Substitutions in an antibody Fv against a YHS domain-containing protein

This site on a YHS domain-containing protein from Actinomycetes posed a mixed chemical problem. Leucine, phenylalanine, valine and proline lay near arginine, lysine and glutamate, so a binder had to cover nonpolar surface while accommodating charges that are costly to take out of water. Every structure and binding effect described here was computed, not measured.

Target sequence: MAAPEFDGKCAFALSLGPASKAPAGKPEHALEIDGKTYYFSGAVPKFLFRLIPGSRERADRRWTAG

Starting Fv: VH: QVQLVQSGAEVKKPGSSVKVSCKASGGTLGISPISWVRQAPGQGLEWMGWIFASFGSTNYAQKFQGRVIITADESSNTAYMELNSLKSEDTAVYYCAKDAYLEYLIKRKKGEKVEEIWGQGTMVTVSS VL: DIVLTQTPLSLPVSLGDQASISCRSSQSLDDGDGYTYLHWYLQKPGQSPKLLIYKASNRASGVPDRFSGSGSGTDFTLKISRVEAEDLGVYFCSQSEGYYTITFGAGTKLELK

Structure prediction before any mutation:
């Protein structure tokens, strides 16, 4: 499955706040984890998503809530 | 060693706006978020919001949503906090600070101690 | 929002006493990876706040070992084994879970009897 999670929204931005405020991610800034694809608005958000523990879990939680 | 240097004290009238600057000296704003925190005389600390300067993402405390604008200019290594529609209750010292927790995450593999950096504070007095 | 409740709000001491300050969070501050988002600050009169303890139990740079932090989940404690004059001031706990919001406790004033 190649479709990005979160309708292509920046996964790090989604981990920081509500889905309505998350900007679009870019395919050139992608990360694959456990067969899922995540987009990011840039290299720094992608780096921070990997660095900060629980980022994917927080993003999933906020996406499901909204 | 990085220091955060803030703009000078301001006296404002109710209904006006203030914009406080916070310049990184001896380094850059970096990838850690810059927070703005205020303290009314004799009171506790109140978080206003943060910015990740490198990609412009912000979040604001609910109390300040709609009145606060936090920005950054990476070329000048300066963050800004603008507070609009000032009231006498906004009289406070305003601080900028670099986040400690993200610095911990970056440094944990090196065994280095964490140092959080606060600006010196900017007194904003709102009086009629 | 996460609420941090500090007790006591005022803590009178004599120099050389042990001091203990509590911070209780309305939500767990542990994430799924075991990291704790609770920090402690000291603000001396006329100064900016200064970080003492990060991640519940780790001393910041330059902080003497008479300061120790402990706790997990919702209950956290800051201890000073032997209070010195330079330790007087207001102590705040703070949380930064996920960078969603940041909150502070109301503060505990450590002061001479």
């Amino acid at each position: 499955m190649a479709a990005p999670e979160f309708d292509g929204k920046c996964a790090f931005a989604l981990s920081l706040g509500p889905a309505s405020k998350a900007p679009a991610g870019k395919p050139e800034h992608a990360l694959e984890i456990d067969g899922k694809t995540y987009y990011f608005s840039g290299a720094v958000p992608k780096f921070l998503f990997r660095l900060i523990p629980g980022s994917r879990e927080r993003a999933d939680r906020r996406w499901t809530a909204g | 060693q990085v220091q955060l240097v803030q703009s000078g004290a301001e006296v404002k009238k109710p209904g006006s706006s203030v914009k406080v600057s916070c310049k990184a000296s001896g380094g850059t704003l970096g990838i850690s978020p810059i927070s703005w925190v205020r303290q009314a005389p004799g009171q506790g600390l109140e978080w206003m919001g943060w910015i990740f300067a490198s990609f412009g993402s912000t979040n604001y405390a609910q109390k300040f949503q709609g009145r606060v604008i936090i920005t950054a200019d990476e070329s000048s290594n300066t963050a800004y906090m603008e507070l609009n529609s000032l009231k006498s209750e906004d009289t406070a010292v305003y601080y900028c600070a670099k986040d400690a927790y993200l610095e911990y995450l970056i440094k944990r593999k090196k065994g280095e101690k964490v140092e959080e950096i606060w600006g010196q504070g900017t007194m904003v007095t709102v009086s009629s | 929002d996460i609420v941090l409740t500090q007790t006591p709000l005022s803590l009178p001491v004599s120099l050389g006493d042990q001091a203990s300050i509590s911070c209780r969070s309305s939500q767990s501050l542990d994430d799924g990876d075991g990291y704790t988002y609770l920090h402690w600050y000291l603000q001396k009169p006329g100064q900016s706040p200064k970080l003492l303890i990060y991640k519940a139990s780790n001393r910041a740079s330059g902080v003497p070992d008479r300061f120790s932090g402990s706790g997990s989940g919702t209950d956290f404690t800051l201890k000073i084994s032997r209070v010195e004059a330079e330790d007087l001031g207001v102590y705040f706990c703070s949380q930064s879970e996920g960078y969603y919001t940041i909150t502070f406790g109301a503060g505990t004033k450590l002061e001479l009897k």

Binder residues carry H: or L: for the heavy or light chain, and target residues have no prefix. Numbering is sequential along each chain. Each step was made from, and compared with, the incumbent, the best design so far.

Step 1 changed H:Phe55 to Trp in CDR-H2 and L:Asp31 to Ile in CDR-L1. The phenylalanine had rested on Phe12, Val44, Pro45 and Leu48, while the aspartate had grazed Pro53. The predicted verdict was an improved binder, and both substitutions were kept. Tryptophan traded Leu48 for Ala13 and Leu16 and hydrogen-bonded to Ser41, which a phenyl ring cannot do. Isoleucine met Arg58 and Arg61, with a backbone hydrogen bond to the latter. Either gain may have outweighed the packing lost at H:Ile31 and H:Leu102.

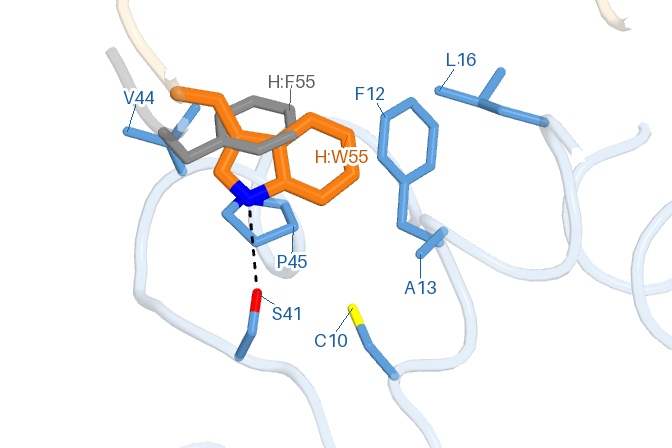
H:Phe55 to Trp near Phe12, Ser41 and Val44, with the old side chain gray, the new one orange and target residues blue. Only one of the repeated predictions is pictured each time, with dashes for its possible hydrogen bonds; the description keeps to bonds found in a majority of the models.

Step 2 combined H:Asn59 to Ala in CDR-H2, H:Leu102 to Ser in CDR-H3 and L:Gly98 to Asp in CDR-L3. The asparagine had brushed Leu16 and Lys21, the leucine had touched Ile52, and the glycine had grazed Arg58. The change seemed to help predicted binding and was carried forward. In a shifted pose, alanine had no steady contact, serine retained Ile52 and aspartate lay against Pro18. L:Tyr99 gained a backbone-to-backbone hydrogen bond with Leu16, and L:Glu97 a salt bridge with Arg62, suggesting a better-seated CDR-L3.

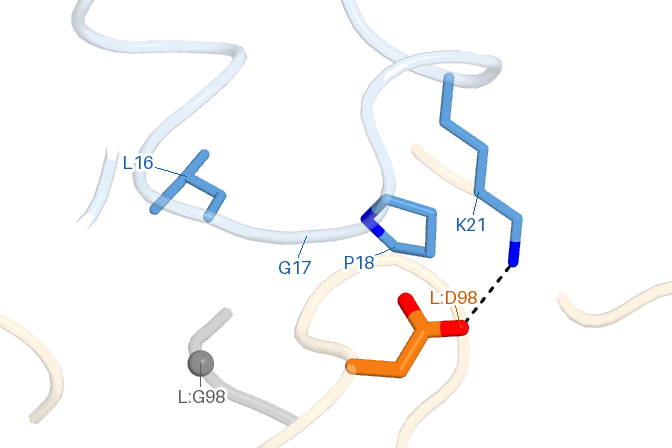
L:Gly98 to Asp near Pro18 and Lys21, with the old binder laid onto the new pose.

Step 3 reverted H:Trp55 to Phe and L:Ile31 to Asp, and changed L:Glu97 to Asp. The tryptophan had held Ser41 and nearby nonpolar residues, the isoleucine Arg58 and Arg62, and the glutamate Arg62. With these in place, predicted binding fell sharply. Phenylalanine kept only Val44 and Pro45, and the shorter L:Asp97 lost the salt bridge. A new bridge from L:Asp31 to Arg62 apparently could not compensate.

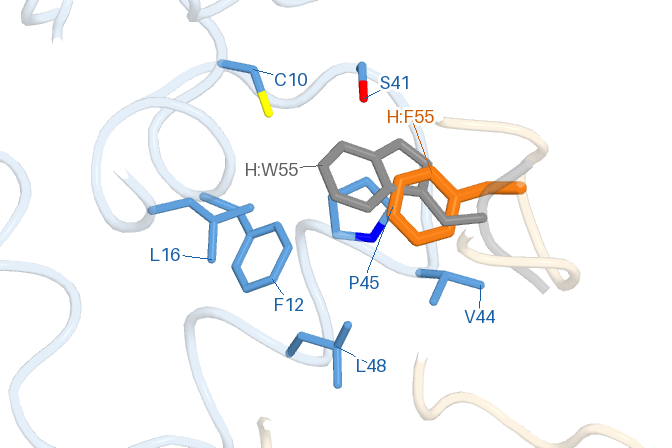
H:Trp55 to Phe near Phe12, Ser41, Val44 and Pro45.

Step 4 changed H:Tyr101 to Leu, L:Tyr35 to Gln and L:Asp98 to Glu. H:Tyr101 had touched Leu16 and the aspartate Pro18, while L:Tyr35 had no steady partner. Introducing these was predicted to lower binding. Position H:101 and H:Trp50 both lost Leu16, and the longer glutamate only skimmed Pro18. Poorer coverage of either target residue could have been responsible.

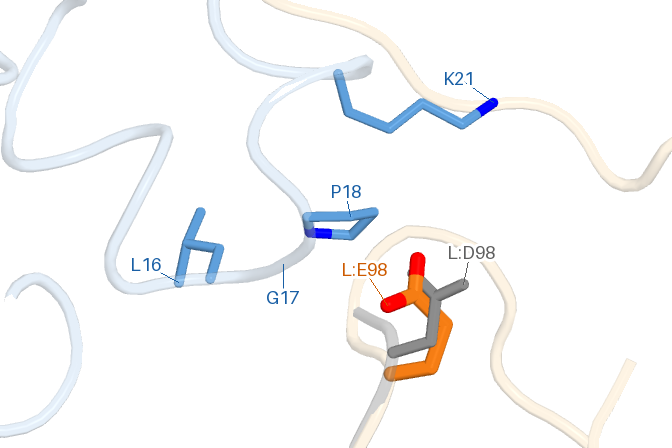
L:Asp98 to Glu near Gly17, Pro18 and Lys21.

Step 5 changed H:Leu105 to Gly and L:Tyr99 to Trp, which had contacted Ile52 and Leu16 respectively. Given this pair, the model expected diminished binding. Tryptophan preserved the tyrosine's contacts, but glycine had no side chain to offer Ile52, making it the likelier cause.

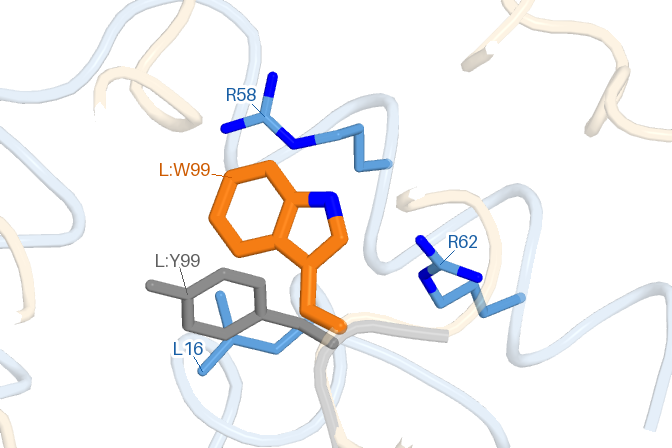
L:Tyr99 to Trp near Leu16, Arg58 and Arg62.

Step 6 changed H:Leu105 to Phe and L:Tyr100 to Gln. The leucine had touched Ile52. The tyrosine had lain across Leu16, Gly17 and Lys21 and hydrogen-bonded to the Ala13 backbone. The computed verdict was a greatly impaired binder. No reliable pose emerged, so contacts could not explain it, though glutamine lacks the ring's breadth and reach.

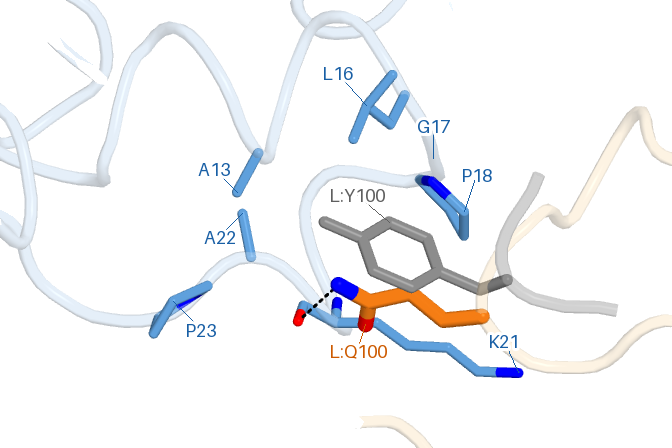
L:Tyr100 to Gln near Ala13, Leu16 and Lys21.

Step 7 changed H:Ile106 to Thr and L:Tyr100 to Asp, replacing a partner of Pro53 and the same ring over Leu16. The change seemed to hurt predicted binding badly. The pose moved, threonine scarcely reached Pro53, and aspartate lost Ala13 and Lys21 while bonding to the Leu16 backbone. Salt bridges were rearranged, but the new ones probably could not replace the lost fit.

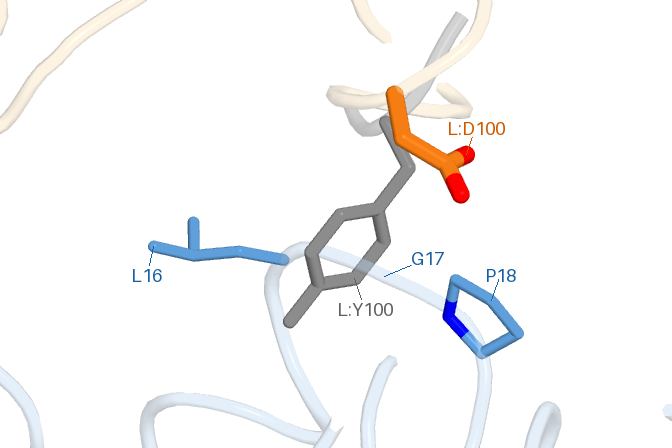
L:Tyr100 to Asp near Leu16, Gly17 and Pro18, with the old binder laid onto the new pose.

Step 8 changed L:Gly32 to Ser and L:Asp98 to Tyr. The glycine backbone had bonded to Arg61, and the aspartate had rested on Pro18. With both in place, modelled binding dropped steeply, and the binder could not be placed with confidence. Crowding by the ring or a need for glycine's flexibility was plausible, but neither was shown.

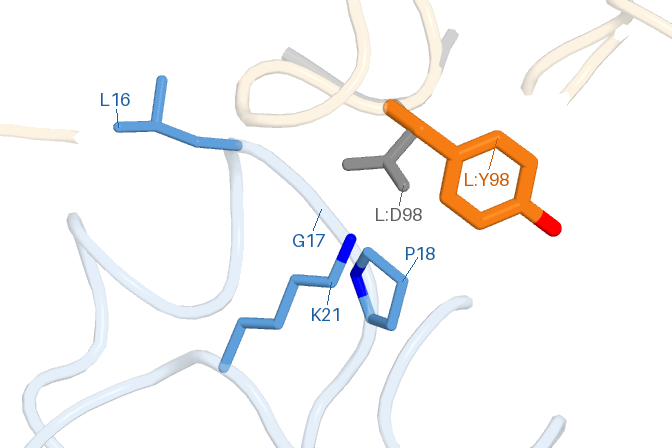
L:Asp98 to Tyr near Pro18 and Lys21, with the variant laid onto the earlier pose.

Step 9 changed H:Ser54 to Leu and L:Ile31 to Gln. The serine had grazed Val44, and the isoleucine had lain against Arg58 and Arg62. Introducing them was predicted to leave binding roughly intact, and the incumbent stayed. Leucine settled on Val44, glutamine kept only Arg58, and hydrogen bonds to Arg61 and Lys21 disappeared elsewhere. Gains and losses may have cancelled.

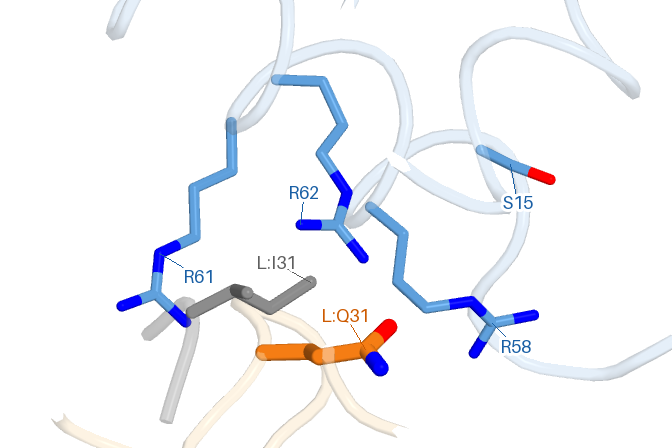
L:Ile31 to Gln near Arg58, Arg61 and Arg62.

Step 10 changed H:Tyr101 to Val and L:Tyr99 to Ile. Both rings had contacted Leu16. Given these substitutions, weaker binding was expected. Isoleucine kept the packing and backbone bond, but valine fell out of contact and H:Trp50 again lost Leu16. As in step 4, H:Tyr101 appeared to support the aromatic cluster there, although contacts with Leu48 and Arg58 were also lost.

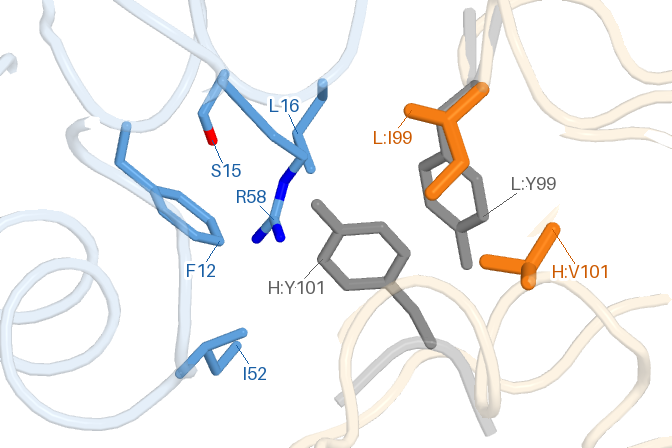
L:Tyr99 to Ile and H:Tyr101 to Val near Phe12, Leu16 and Ile52.

Step 11 changed H:Ser102 to Ile and L:Glu97 to Gln. The serine had touched Ile52, and the glutamate had held Arg62 by a salt bridge and a backbone hydrogen bond. The predicted verdict was an improved binder, which became the incumbent. Isoleucine retained Ile52, glutamine replaced the salt bridge with a hydrogen bond, and H:Ile106 gained Leu51. A nonpolar side chain probably suited Ile52, and a neutral amide costs less to desolvate, but the effects were not separated.

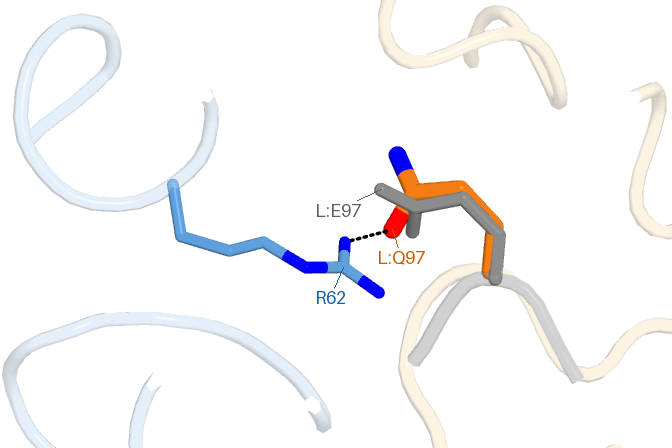
L:Glu97 to Gln beside Arg62.

Step 12 changed H:Ser54 to His and L:Asp98 to Gly. The serine had brushed Val44, while the aspartate, still on Pro18, now also formed a salt bridge with Lys21. The change seemed to hurt predicted binding severely, leaving no trustworthy pose. Glycine may have loosened CDR-L3, though histidine could have contributed.

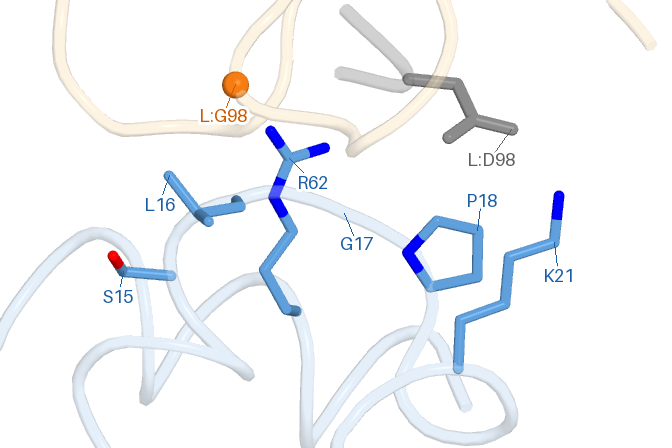
L:Asp98 to Gly near Pro18 and Lys21, with the variant laid onto the earlier pose.

Step 13 changed L:Ile31 to Leu and L:Tyr35 to Phe. The isoleucine had contacted Arg58 and Arg62, and the tyrosine had just reached Arg58. With these in place, computed binding stayed about level, and neither was adopted. Leucine added Arg61 and phenylalanine remained peripheral, suggesting that neither the exact branching nor the hydroxyl mattered much.

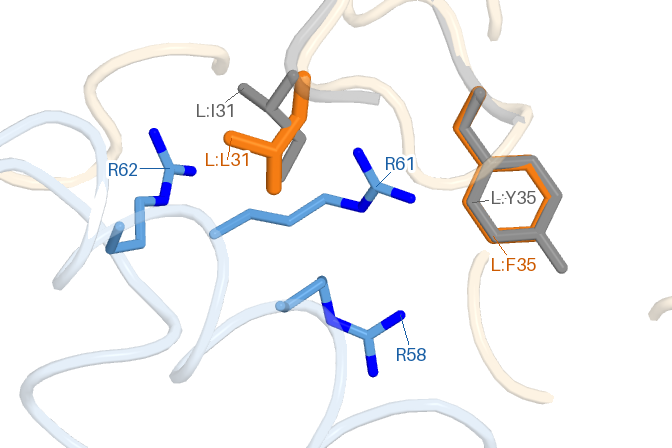
L:Ile31 to Leu and L:Tyr35 to Phe near Arg58, Arg61 and Arg62.

Step 14 changed L:Asp33 to Leu and L:Tyr99 to Trp. The aspartate had formed a salt bridge with Arg58, and the tyrosine had held Leu16. Introducing the pair lowered predicted binding. Tryptophan again kept Leu16, while leucine lay against Glu57 and several heavy-chain contacts were reshuffled. The missing charge pair was the likeliest cost.

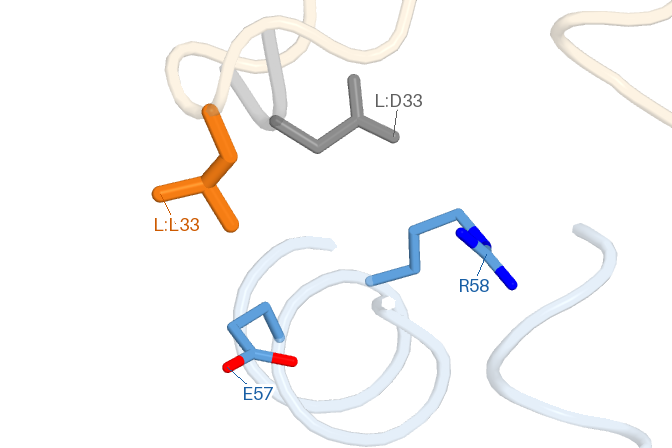
L:Asp33 to Leu near Glu57 and Arg58.

Step 15 changed H:Arg108 to Phe and L:Tyr100 to Val. The arginine had rested on Pro53, and the tyrosine had spanned Ala13, Leu16, Gly17 and Lys21. Given both, the model expected much weaker binding and found no dependable pose. Valine, short and without a hydroxyl, probably could not replace the tyrosine, though it was not tested alone.

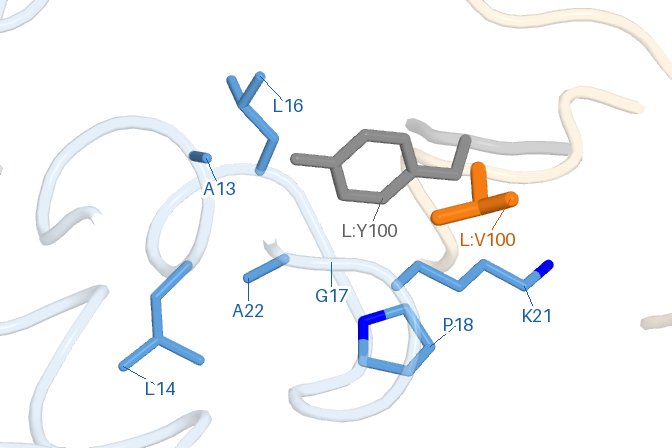
L:Tyr100 to Val near Ala13, Leu16 and Lys21, with the variant laid onto the earlier pose.

Step 16 changed L:Asp98 to Asn and L:Tyr99 to Arg. The aspartate had engaged Pro18 and Lys21, and the tyrosine Leu16. The computed verdict was a roughly equivalent binder, so the incumbent remained. Asparagine kept Pro18 without the salt bridge, and arginine preserved both packing and backbone bonding with Leu16. This suggested that size mattered more than charge at L:98, and that L:99 did not require a ring.

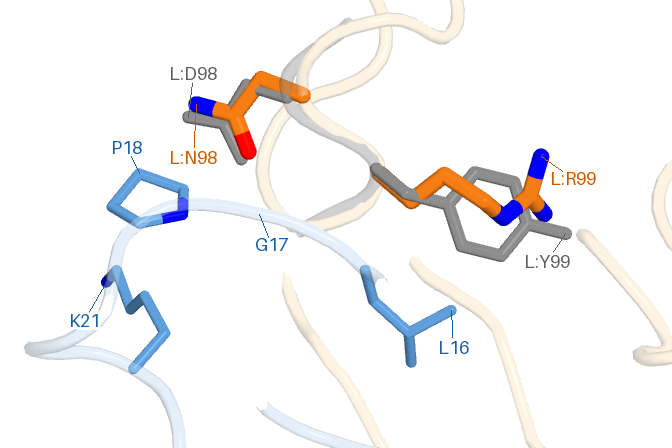
L:Asp98 to Asn and L:Tyr99 to Arg near Leu16, Pro18 and Lys21.

Step 17 changed H:Trp55 to Asp and L:Asp98 to Leu. The tryptophan had covered the patch around Phe12 and Val44, and the aspartate had held Pro18 and Lys21. The change seemed to hurt modelled binding greatly. No convincing pose was available to explain it, but a small charged group would be a poor match for that nonpolar patch, and leucine may have added to the damage.

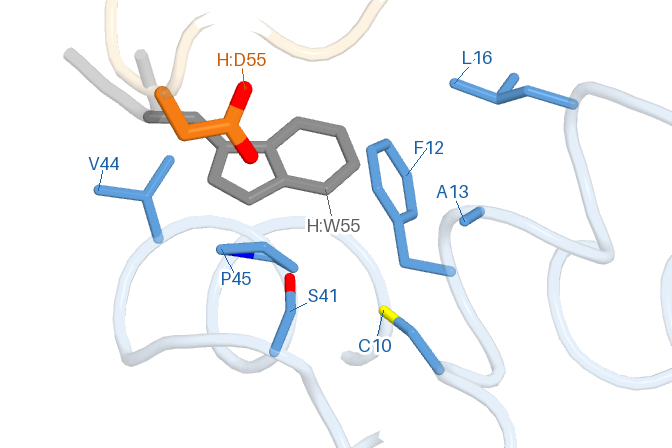
H:Trp55 to Asp near Phe12, Leu16, Ser41 and Val44.

Step 18 changed L:Asp98 to Leu and L:Tyr100 to Asp, which together had covered Leu16, Gly17, Pro18 and Lys21. With these in place, predicted binding fell far below the incumbent's. The pose shifted, taking leucine to Arg58 and aspartate into a salt bridge with Arg62, while CDR-H3 lost several contacts. CDR-L3 had apparently lost its anchorage on the Pro18 loop.

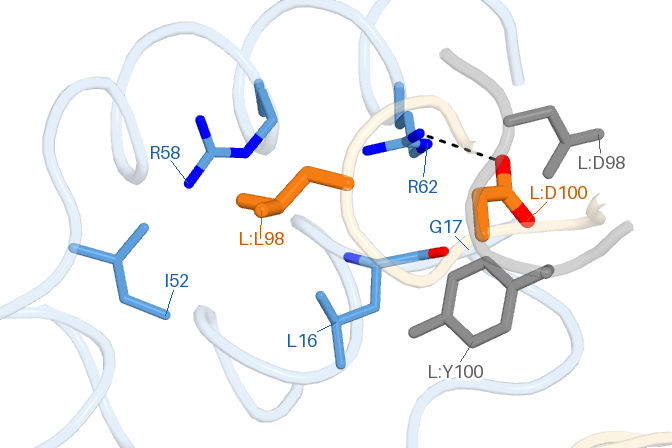
L:Tyr100 to Asp and L:Asp98 to Leu near Leu16, Arg58 and Arg62, with the old binder laid onto the new pose.

The best design overall came from step 11. Relative to the start it carried H:Phe55 to Trp, H:Asn59 to Ala, H:Leu102 to Ile, L:Asp31 to Ile, L:Glu97 to Gln and L:Gly98 to Asp. It was predicted to bind far better, with a confidently modelled interface.

Final Fv: VH: QVQLVQSGAEVKKPGSSVKVSCKASGGTLGISPISWVRQAPGQGLEWMGWIFASWGSTAYAQKFQGRVIITADESSNTAYMELNSLKSEDTAVYYCAKDAYIEYLIKRKKGEKVEEIWGQGTMVTVSS VL: DIVLTQTPLSLPVSLGDQASISCRSSQSLDIGDGYTYLHWYLQKPGQSPKLLIYKASNRASGVPDRFSGSGSGTDFTLKISRVEAEDLGVYFCSQSQDYYTITFGAGTKLELK

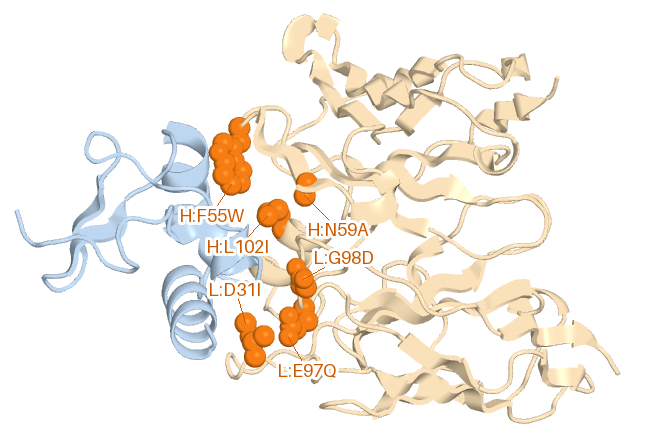
The final complex, with the target pale blue, the binder pale orange and side chains that differ from the start as orange spheres.

Because substitutions always came in groups, the preferences at single positions were inferred. The predictions favored aromatic cover around Phe12 and Leu16: tryptophan at H:55, which also bonded to Ser41, and tyrosines at H:101 and L:100, alongside H:Trp50 and H:Phe52. They favored aliphatic side chains at H:102, H:105 and H:106 against the Leu51 and Ile52 patch, and a short polar residue, Asp or Asn, at L:98 beside Pro18. Along the target's arginines they favored aspartate at L:33 but neutral residues at L:31 and L:97, so more salt bridges did not necessarily mean better predicted binding. They argued against shrinking H:55 or H:101, stripping the side chain from H:105, replacing L:Tyr100 or L:Asp33, and putting glycine or a bulkier residue at L:98.